The binder covered a surface formed by two helical stretches and the neighbouring loops of the ascorbate-specific PTS system EIIA component from Pseudoclavibacter. Hydrophobic side chains lay there among histidines and charged residues.

Target sequence: MNAQATPELQFDSTSVRLAEHALDWRQAVGQMGELLAERGFAKSGYTSNMVRVIERFGPYVVVGPGVALVHARPGEETIENGLAVITYPEGVGFGHARYDPVRVVVGMTATSASEHLKLIAALAKTFDNDAVLGELIAAASPESLVELLKPRLVAAGLLVA

Starting binder, a 68-residue minibinder: MIFLSSREAVERLKREFPQMSDEEKREVLKRIMKEHYGLTDEEVDEVLKLVGGRPKNFLNHLLADLEQ

All structures and all gains, losses and neutral effects described here were computed, not measured. Each trial introduced mutations into the best binder so far, termed the incumbent, and was judged against it.

## Trial 1: positions 9 and 60

Following A9->T and N60->R, the complex was predicted to be more stable, and this variant became the incumbent. Position 9, in the binder's first helix, made no lasting target contact with either side chain. In the fourth helix, arginine only grazed the target's Y60, as asparagine had. The contacts did not explain the gain.

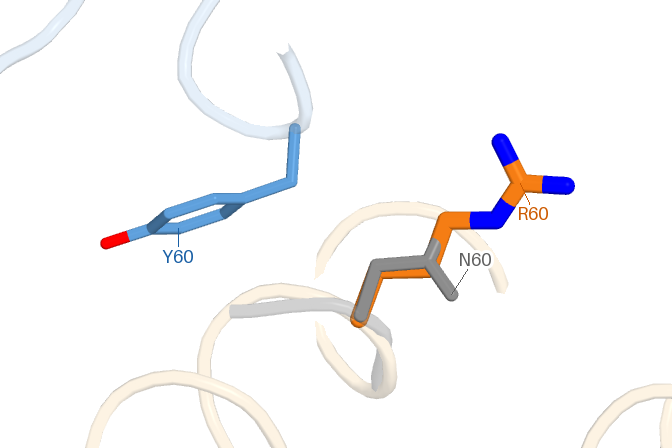
N60->R beside the target's Y60, with the old side chain in gray, the new one in orange and target residues in blue. Each close-up shows one of several predicted models, with close polar atoms joined by dashes; the description keeps to bonds found in a majority of the models.

## Trial 2: positions 12, 57 and 66

Carrying R12->G, N57->L and L66->A, the binder formed a stronger predicted interaction, and all three mutations were retained. Position 12 stayed clear of the target, and position 66 remained at the fringe of the target's R73. At position 57, in the fourth helix, leucine settled against the target's V63, which asparagine had only brushed. The binder's R54 and H61 also gained hydrogen bonds to the target backbone at V63 and Y60, respectively. The hydrophobic pairing plausibly helped, although its contribution was not isolated.

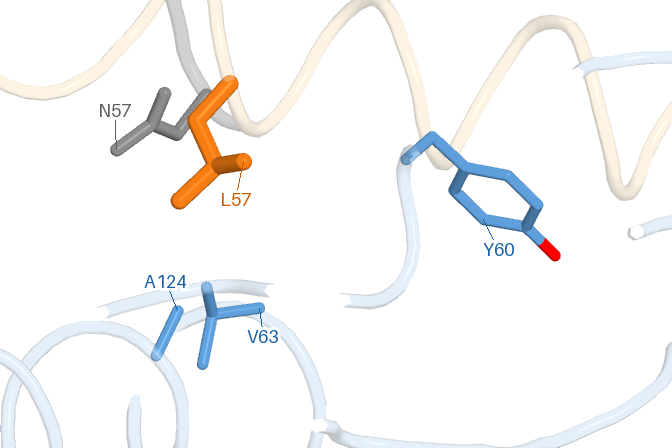
N57->L with the target's Y60, V63 and A124.

## Trial 3: positions 57 and 65

The variant with L57->Q and D65->L seemed, in the model, to bind about as strongly as the incumbent, which was kept. Glutamine stayed against the target's V63 and hydrogen-bonded to its backbone. Leucine gave up the aspartate's hydrogen bonds to the target's H71 and H116, instead lying against these residues, A72 and R73, with a backbone hydrogen bond to R73. The binder's H36 and R54 lost backbone-mediated hydrogen bonds, so gains and losses may have cancelled.

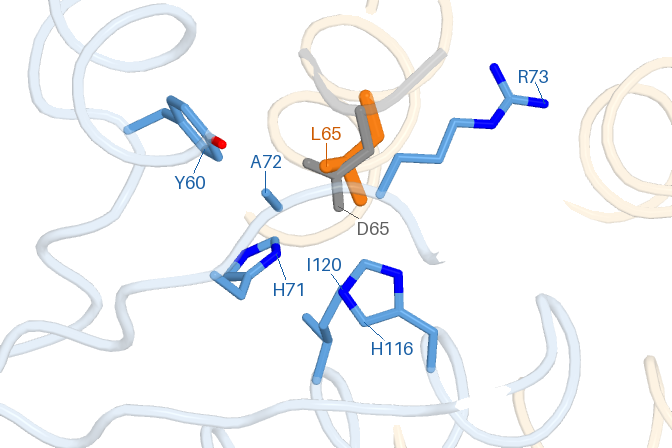
D65->L among the target's H71, A72, R73 and H116.

## Trial 4: position 43

E43->L appeared to impair predicted binding severely and was discarded. Both side chains, in the third helix, touched the target's S114, but leucine offered that serine no polar partner. The binder's V47 and L50 lost contact with the target's L117 and K118, respectively, and its H36 no longer bonded to R73, suggesting that the disturbance spread along the interface.

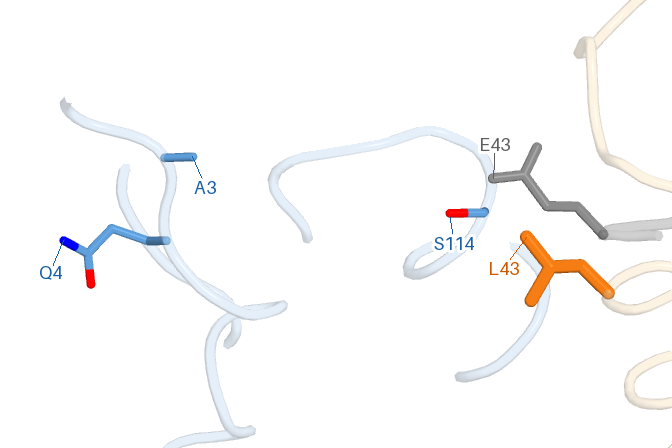
E43->L near the target's A3, Q4 and S114.

## Trial 5: positions 46, 54 and 66

For E46->R, R54->I and A66->W together, the computed result was a large loss of binding, and the incumbent stood. Arginine at position 46 abandoned the salt bridge to the target's K118, whose charge it shared. Isoleucine, in the loop before the fourth helix, touched the target's A124 and K125 but could reproduce neither the salt bridge to D128 nor the hydrogen bonds to the V63 and A124 backbone. Tryptophan added a backbone hydrogen bond to the target's R73. The broken charge pairs were likely, though unseparated, causes.

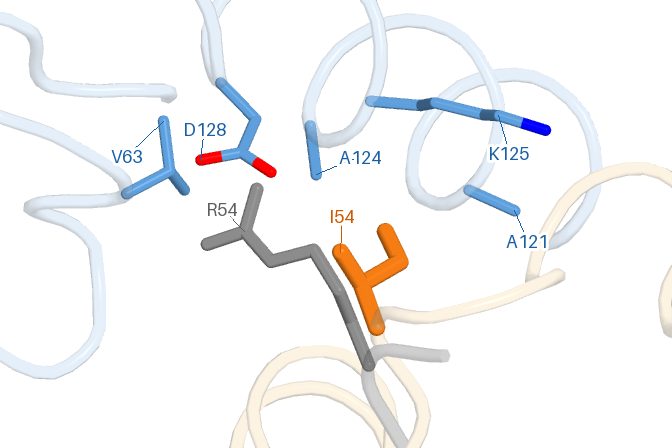
R54->I with the target's V63, A124, K125 and D128.

## Trial 6: position 60

Following R60->I, the modelled complex was about equally stable, so arginine stayed. Isoleucine rested against the target's Y60 more fully, while the binder's F58 lost contact with the target's L117. Closer hydrophobic contact at this position evidently brought no net benefit.

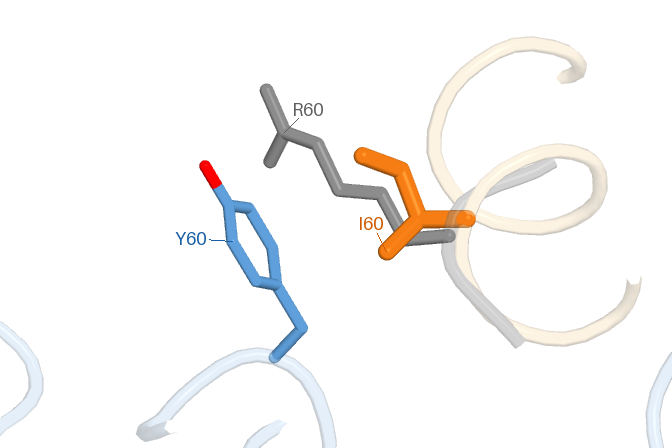
R60->I beside the target's Y60.

## Trial 7: positions 39 and 47

Carrying L39->W and V47->I, the binder formed a far weaker predicted interaction, and neither mutation was kept. In the loop after the second helix, tryptophan still reached the target's S114 and L117 but not A113. Isoleucine, in the third helix, kept the target's K118 but lost L117. The binder's M33, H36 and Y37 also lost contacts, although its E43 gained a salt bridge to the target's K118. The added bulk may have pried apart a closely fitted region.

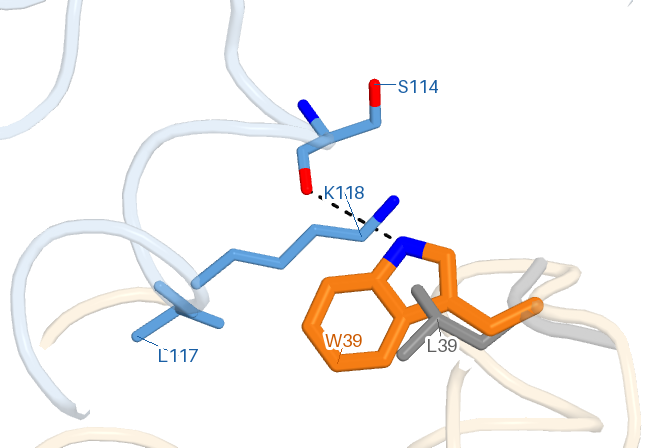
L39->W with the target's S114, L117 and K118, the old binder overlaid on the new pose.

## Trial 8: position 67

The E67->L variant seemed to match the incumbent in predicted binding and was not adopted. Near the end of the fourth helix, leucine lay against the target's F57 as glutamate had, adding a backbone hydrogen bond to R56. The acidic group therefore looked dispensable.

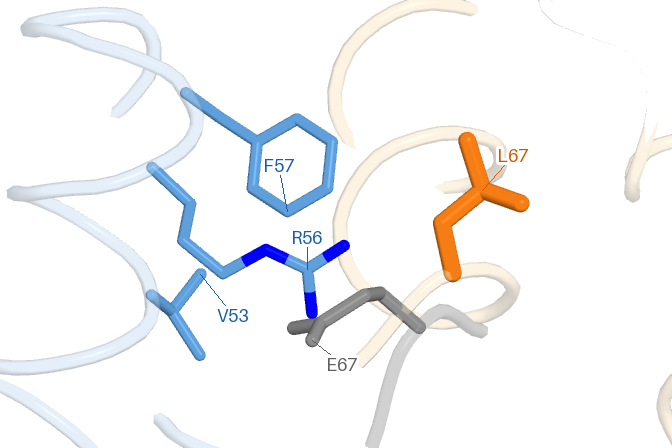
E67->L near the target's V53, R56 and F57.

## Trial 9: positions 36, 47 and 64

H36->Q, V47->M and A64->I together appeared to impair modelled binding greatly and were rejected. Position 36, in the second helix, lost its backbone hydrogen bond to the target's R73. Methionine preserved valine's contacts with the target's L117 and K118, and isoleucine added V53 to alanine's contacts with F57 and Y60. New hydrophobic contacts formed elsewhere, but the binder's L39 and E43 left the target's S114, and its E46 no longer lay against K118. The larger side chains may have shifted the binder.

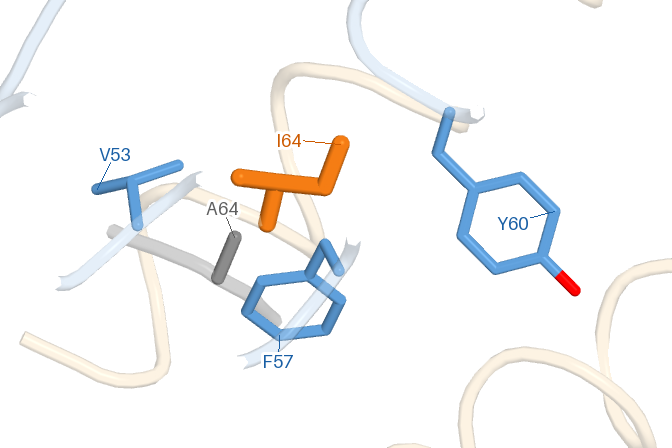
A64->I with the target's V53, F57 and Y60.

## Trial 10: position 50

For L50->T, the result was a large predicted loss of binding, and leucine was retained. From the third helix, threonine still touched the target's A121 and A122 but no longer reached K118. A shorter, more polar side chain presumably covered the alanines and the lysine's aliphatic stem less well.

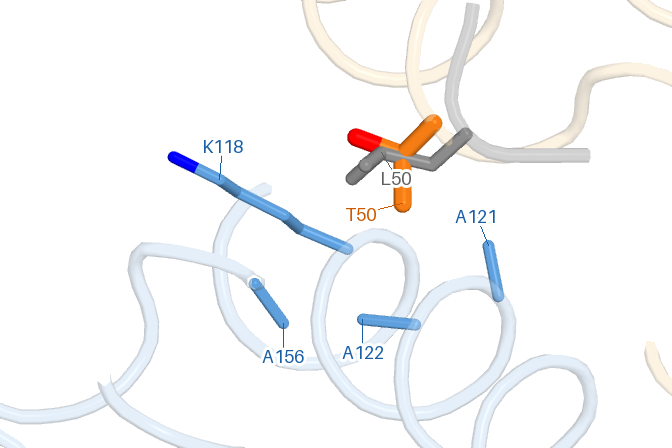
L50->T with the target's K118, A121, A122 and A156.

## Trial 11: position 46

Following E46->F, the complex was computed to be less stable, leaving the incumbent in place. Phenylalanine contacted the target's K118 and A5 but could not form the salt bridge, and the binder's H36, E43 and L50 also lost contacts. Together with the earlier arginine variant, this suggested that a negative charge suited the position opposite the lysine.

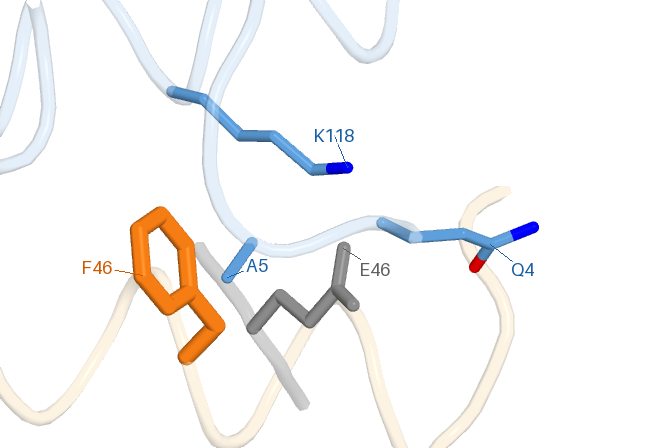
E46->F near the target's Q4, A5 and K118.

## Trial 12: positions 57 and 64

Carrying L57->A and A64->K, the binder formed a weaker predicted interaction and was set aside. Alanine no longer reached the target's V63, and the binder's R54 lost its hydrogen bond there. Lysine stayed against the target's Y60 and hydrogen-bonded to the F57 backbone. The binder's D65 and Q68 gained hydrogen bonds to that tyrosine, but these apparently did not offset the losses, which extended to the binder's V47 and L50.

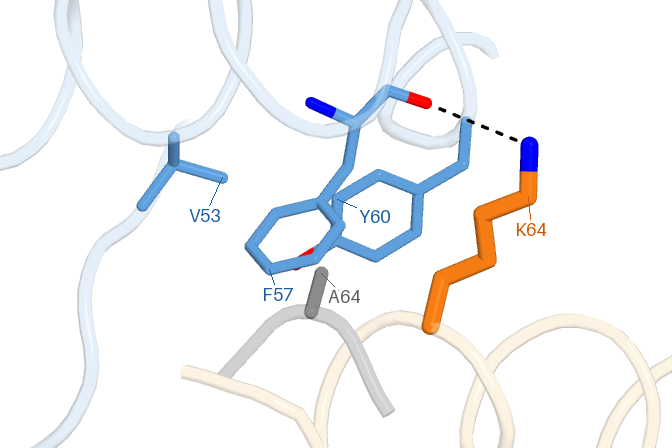
A64->K with the target's V53, F57 and Y60.

## Trial 13: position 65

The D65->G variant seemed, by prediction, to bind more strongly, and it became the incumbent. Glycine surrendered the hydrogen bonds to the target's H71 and H116 and made a backbone hydrogen bond to R73. Burying a carboxylate strips it of water, a cost those histidine bonds may not have repaid. Leucine had made a similar exchange without a net gain, but alongside a second mutation.

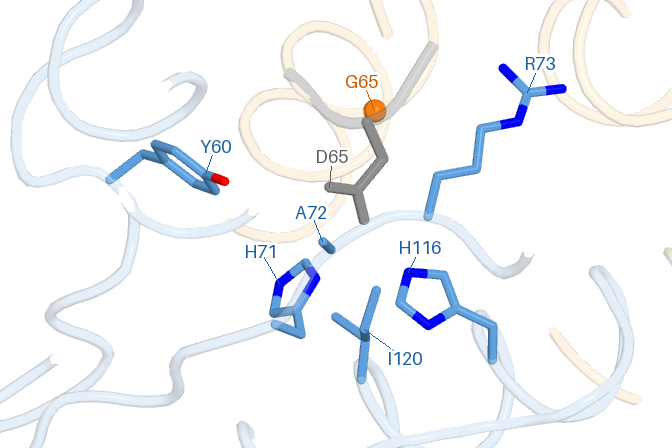
D65->G among the target's H71, A72, R73 and H116.

## Trial 14: positions 36 and 66

H36->Q with A66->F appeared to impair predicted binding severely, and both were dropped. Glutamine again lost the backbone hydrogen bond to the target's R73, while phenylalanine made no persistent contact where alanine had skirted that residue. Both variants containing Q36 had fared poorly, implicating the loss of histidine without isolating it.

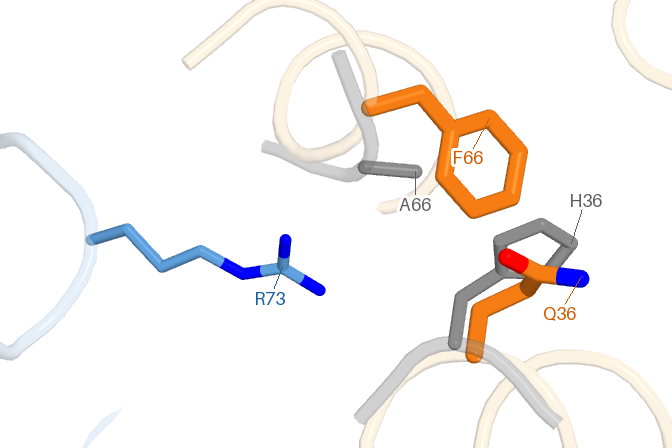
H36->Q and A66->F near the target's R73.

## Trial 15: positions 10, 13 and 29

For V10->A, L13->M and L29->S, the computed result was a large loss of binding, and the incumbent was unchanged. These positions in the first two helices had no stable target contact before or after, yet the binder's R54 lost its hydrogen bonds to the target's V63 and A124 backbone. Altering these hydrophobic residues may have loosened the binder's own core.

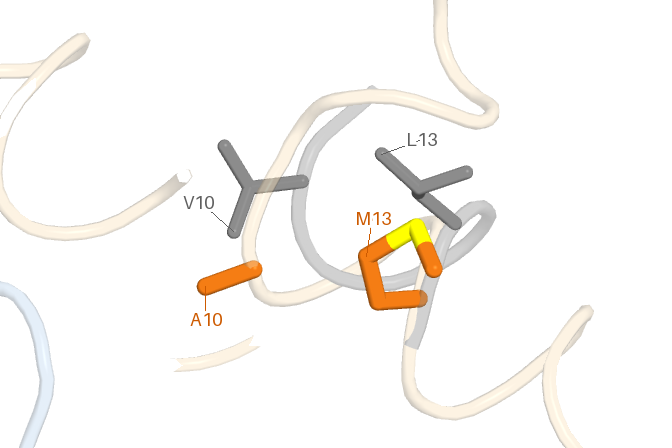
V10->A and L13->M, with the old binder overlaid on the new pose and no target residue close enough to be drawn.

## Trial 16: position 39

Following L39->K, the complex was predicted to be far less stable, and the mutation was rejected. Leucine had lain against the target's A113, S114 and L117, whereas the lysine variant could not be placed reliably, leaving its contacts unknown. A charge was probably ill suited to this largely nonpolar patch.

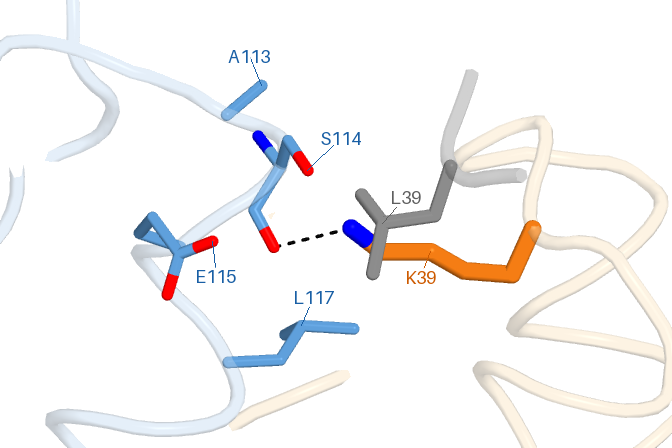
L39->K with the target's A113, S114, E115 and L117.

## Trial 17: position 17

Carrying F17->I, the binder formed a far weaker predicted interaction, so phenylalanine was kept. Neither side chain, in the first helix, engaged the target. Nevertheless, the binder's H61 lost close contact with the target's Y60 and H71, and its A64 left Y60, which the binder's R60 now engaged. The effect was presumably indirect, transmitted through the binder's fold.

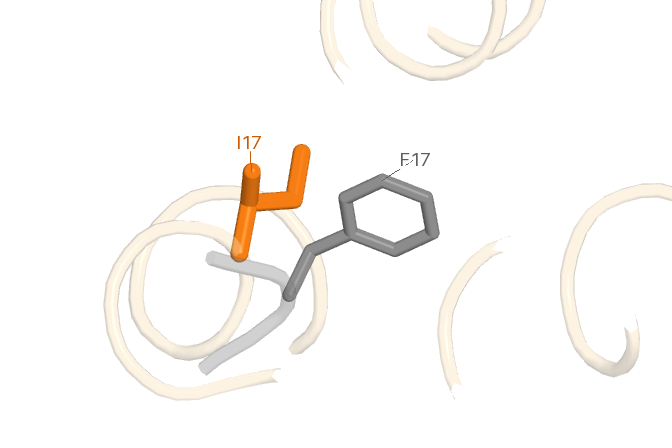
F17->I, with the old binder overlaid on the new pose and no target residue near enough to be drawn.

## The resulting design

The best design came from trial 13 and combined A9->T, R12->G, N57->L, N60->R, D65->G and L66->A. Its interface was modelled with confidence, and its predicted binding far exceeded that of the starting binder.

Final sequence: MIFLSSRETVEGLKREFPQMSDEEKREVLKRIMKEHYGLTDEEVDEVLKLVGGRPKLFLRHLLAGAEQ

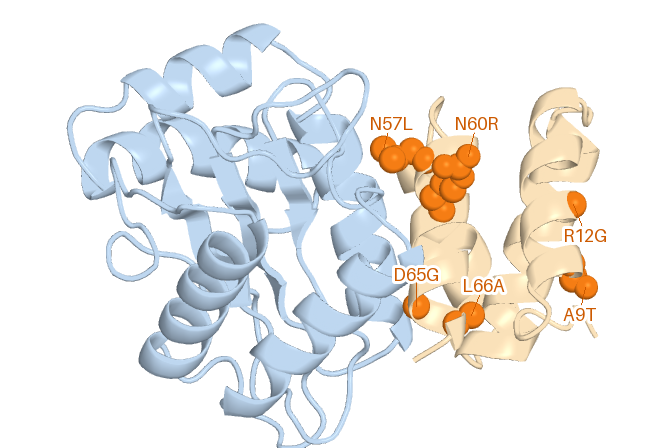
The final complex, with the target in pale blue, the binder in pale orange and the side chains that differ from the start as orange spheres.

The predictions favored a closely fitted hydrophobic centre, with the binder's M33, Y37, L39, V47, F58 and L62 around the target's L117, and its L50 across K118, A121 and A122. Around this they favored polar partners: the binder's E43 beside the target's S114, E46 paired with K118 and, on less direct evidence, R54 paired with D128 and H36 beside R73. Along the fourth helix, the preferred design placed H61 against the target's H71, a side chain long enough to reach the target's V63 at position 57, alanine at 64 and glycine rather than aspartate at 65. Positions 60 and 67 tolerated hydrophobic replacements.

The predictions argued against a charge at binder position 39, a short polar residue at 50 and hydrophobic replacements for the glutamates at 43 and 46. Extra bulk at 39, 47, 64 and 66 was suspect, although tested only in combinations. They also favored preserving hydrophobic residues such as the binder's F17, which never engaged the target but probably supported the residues that did.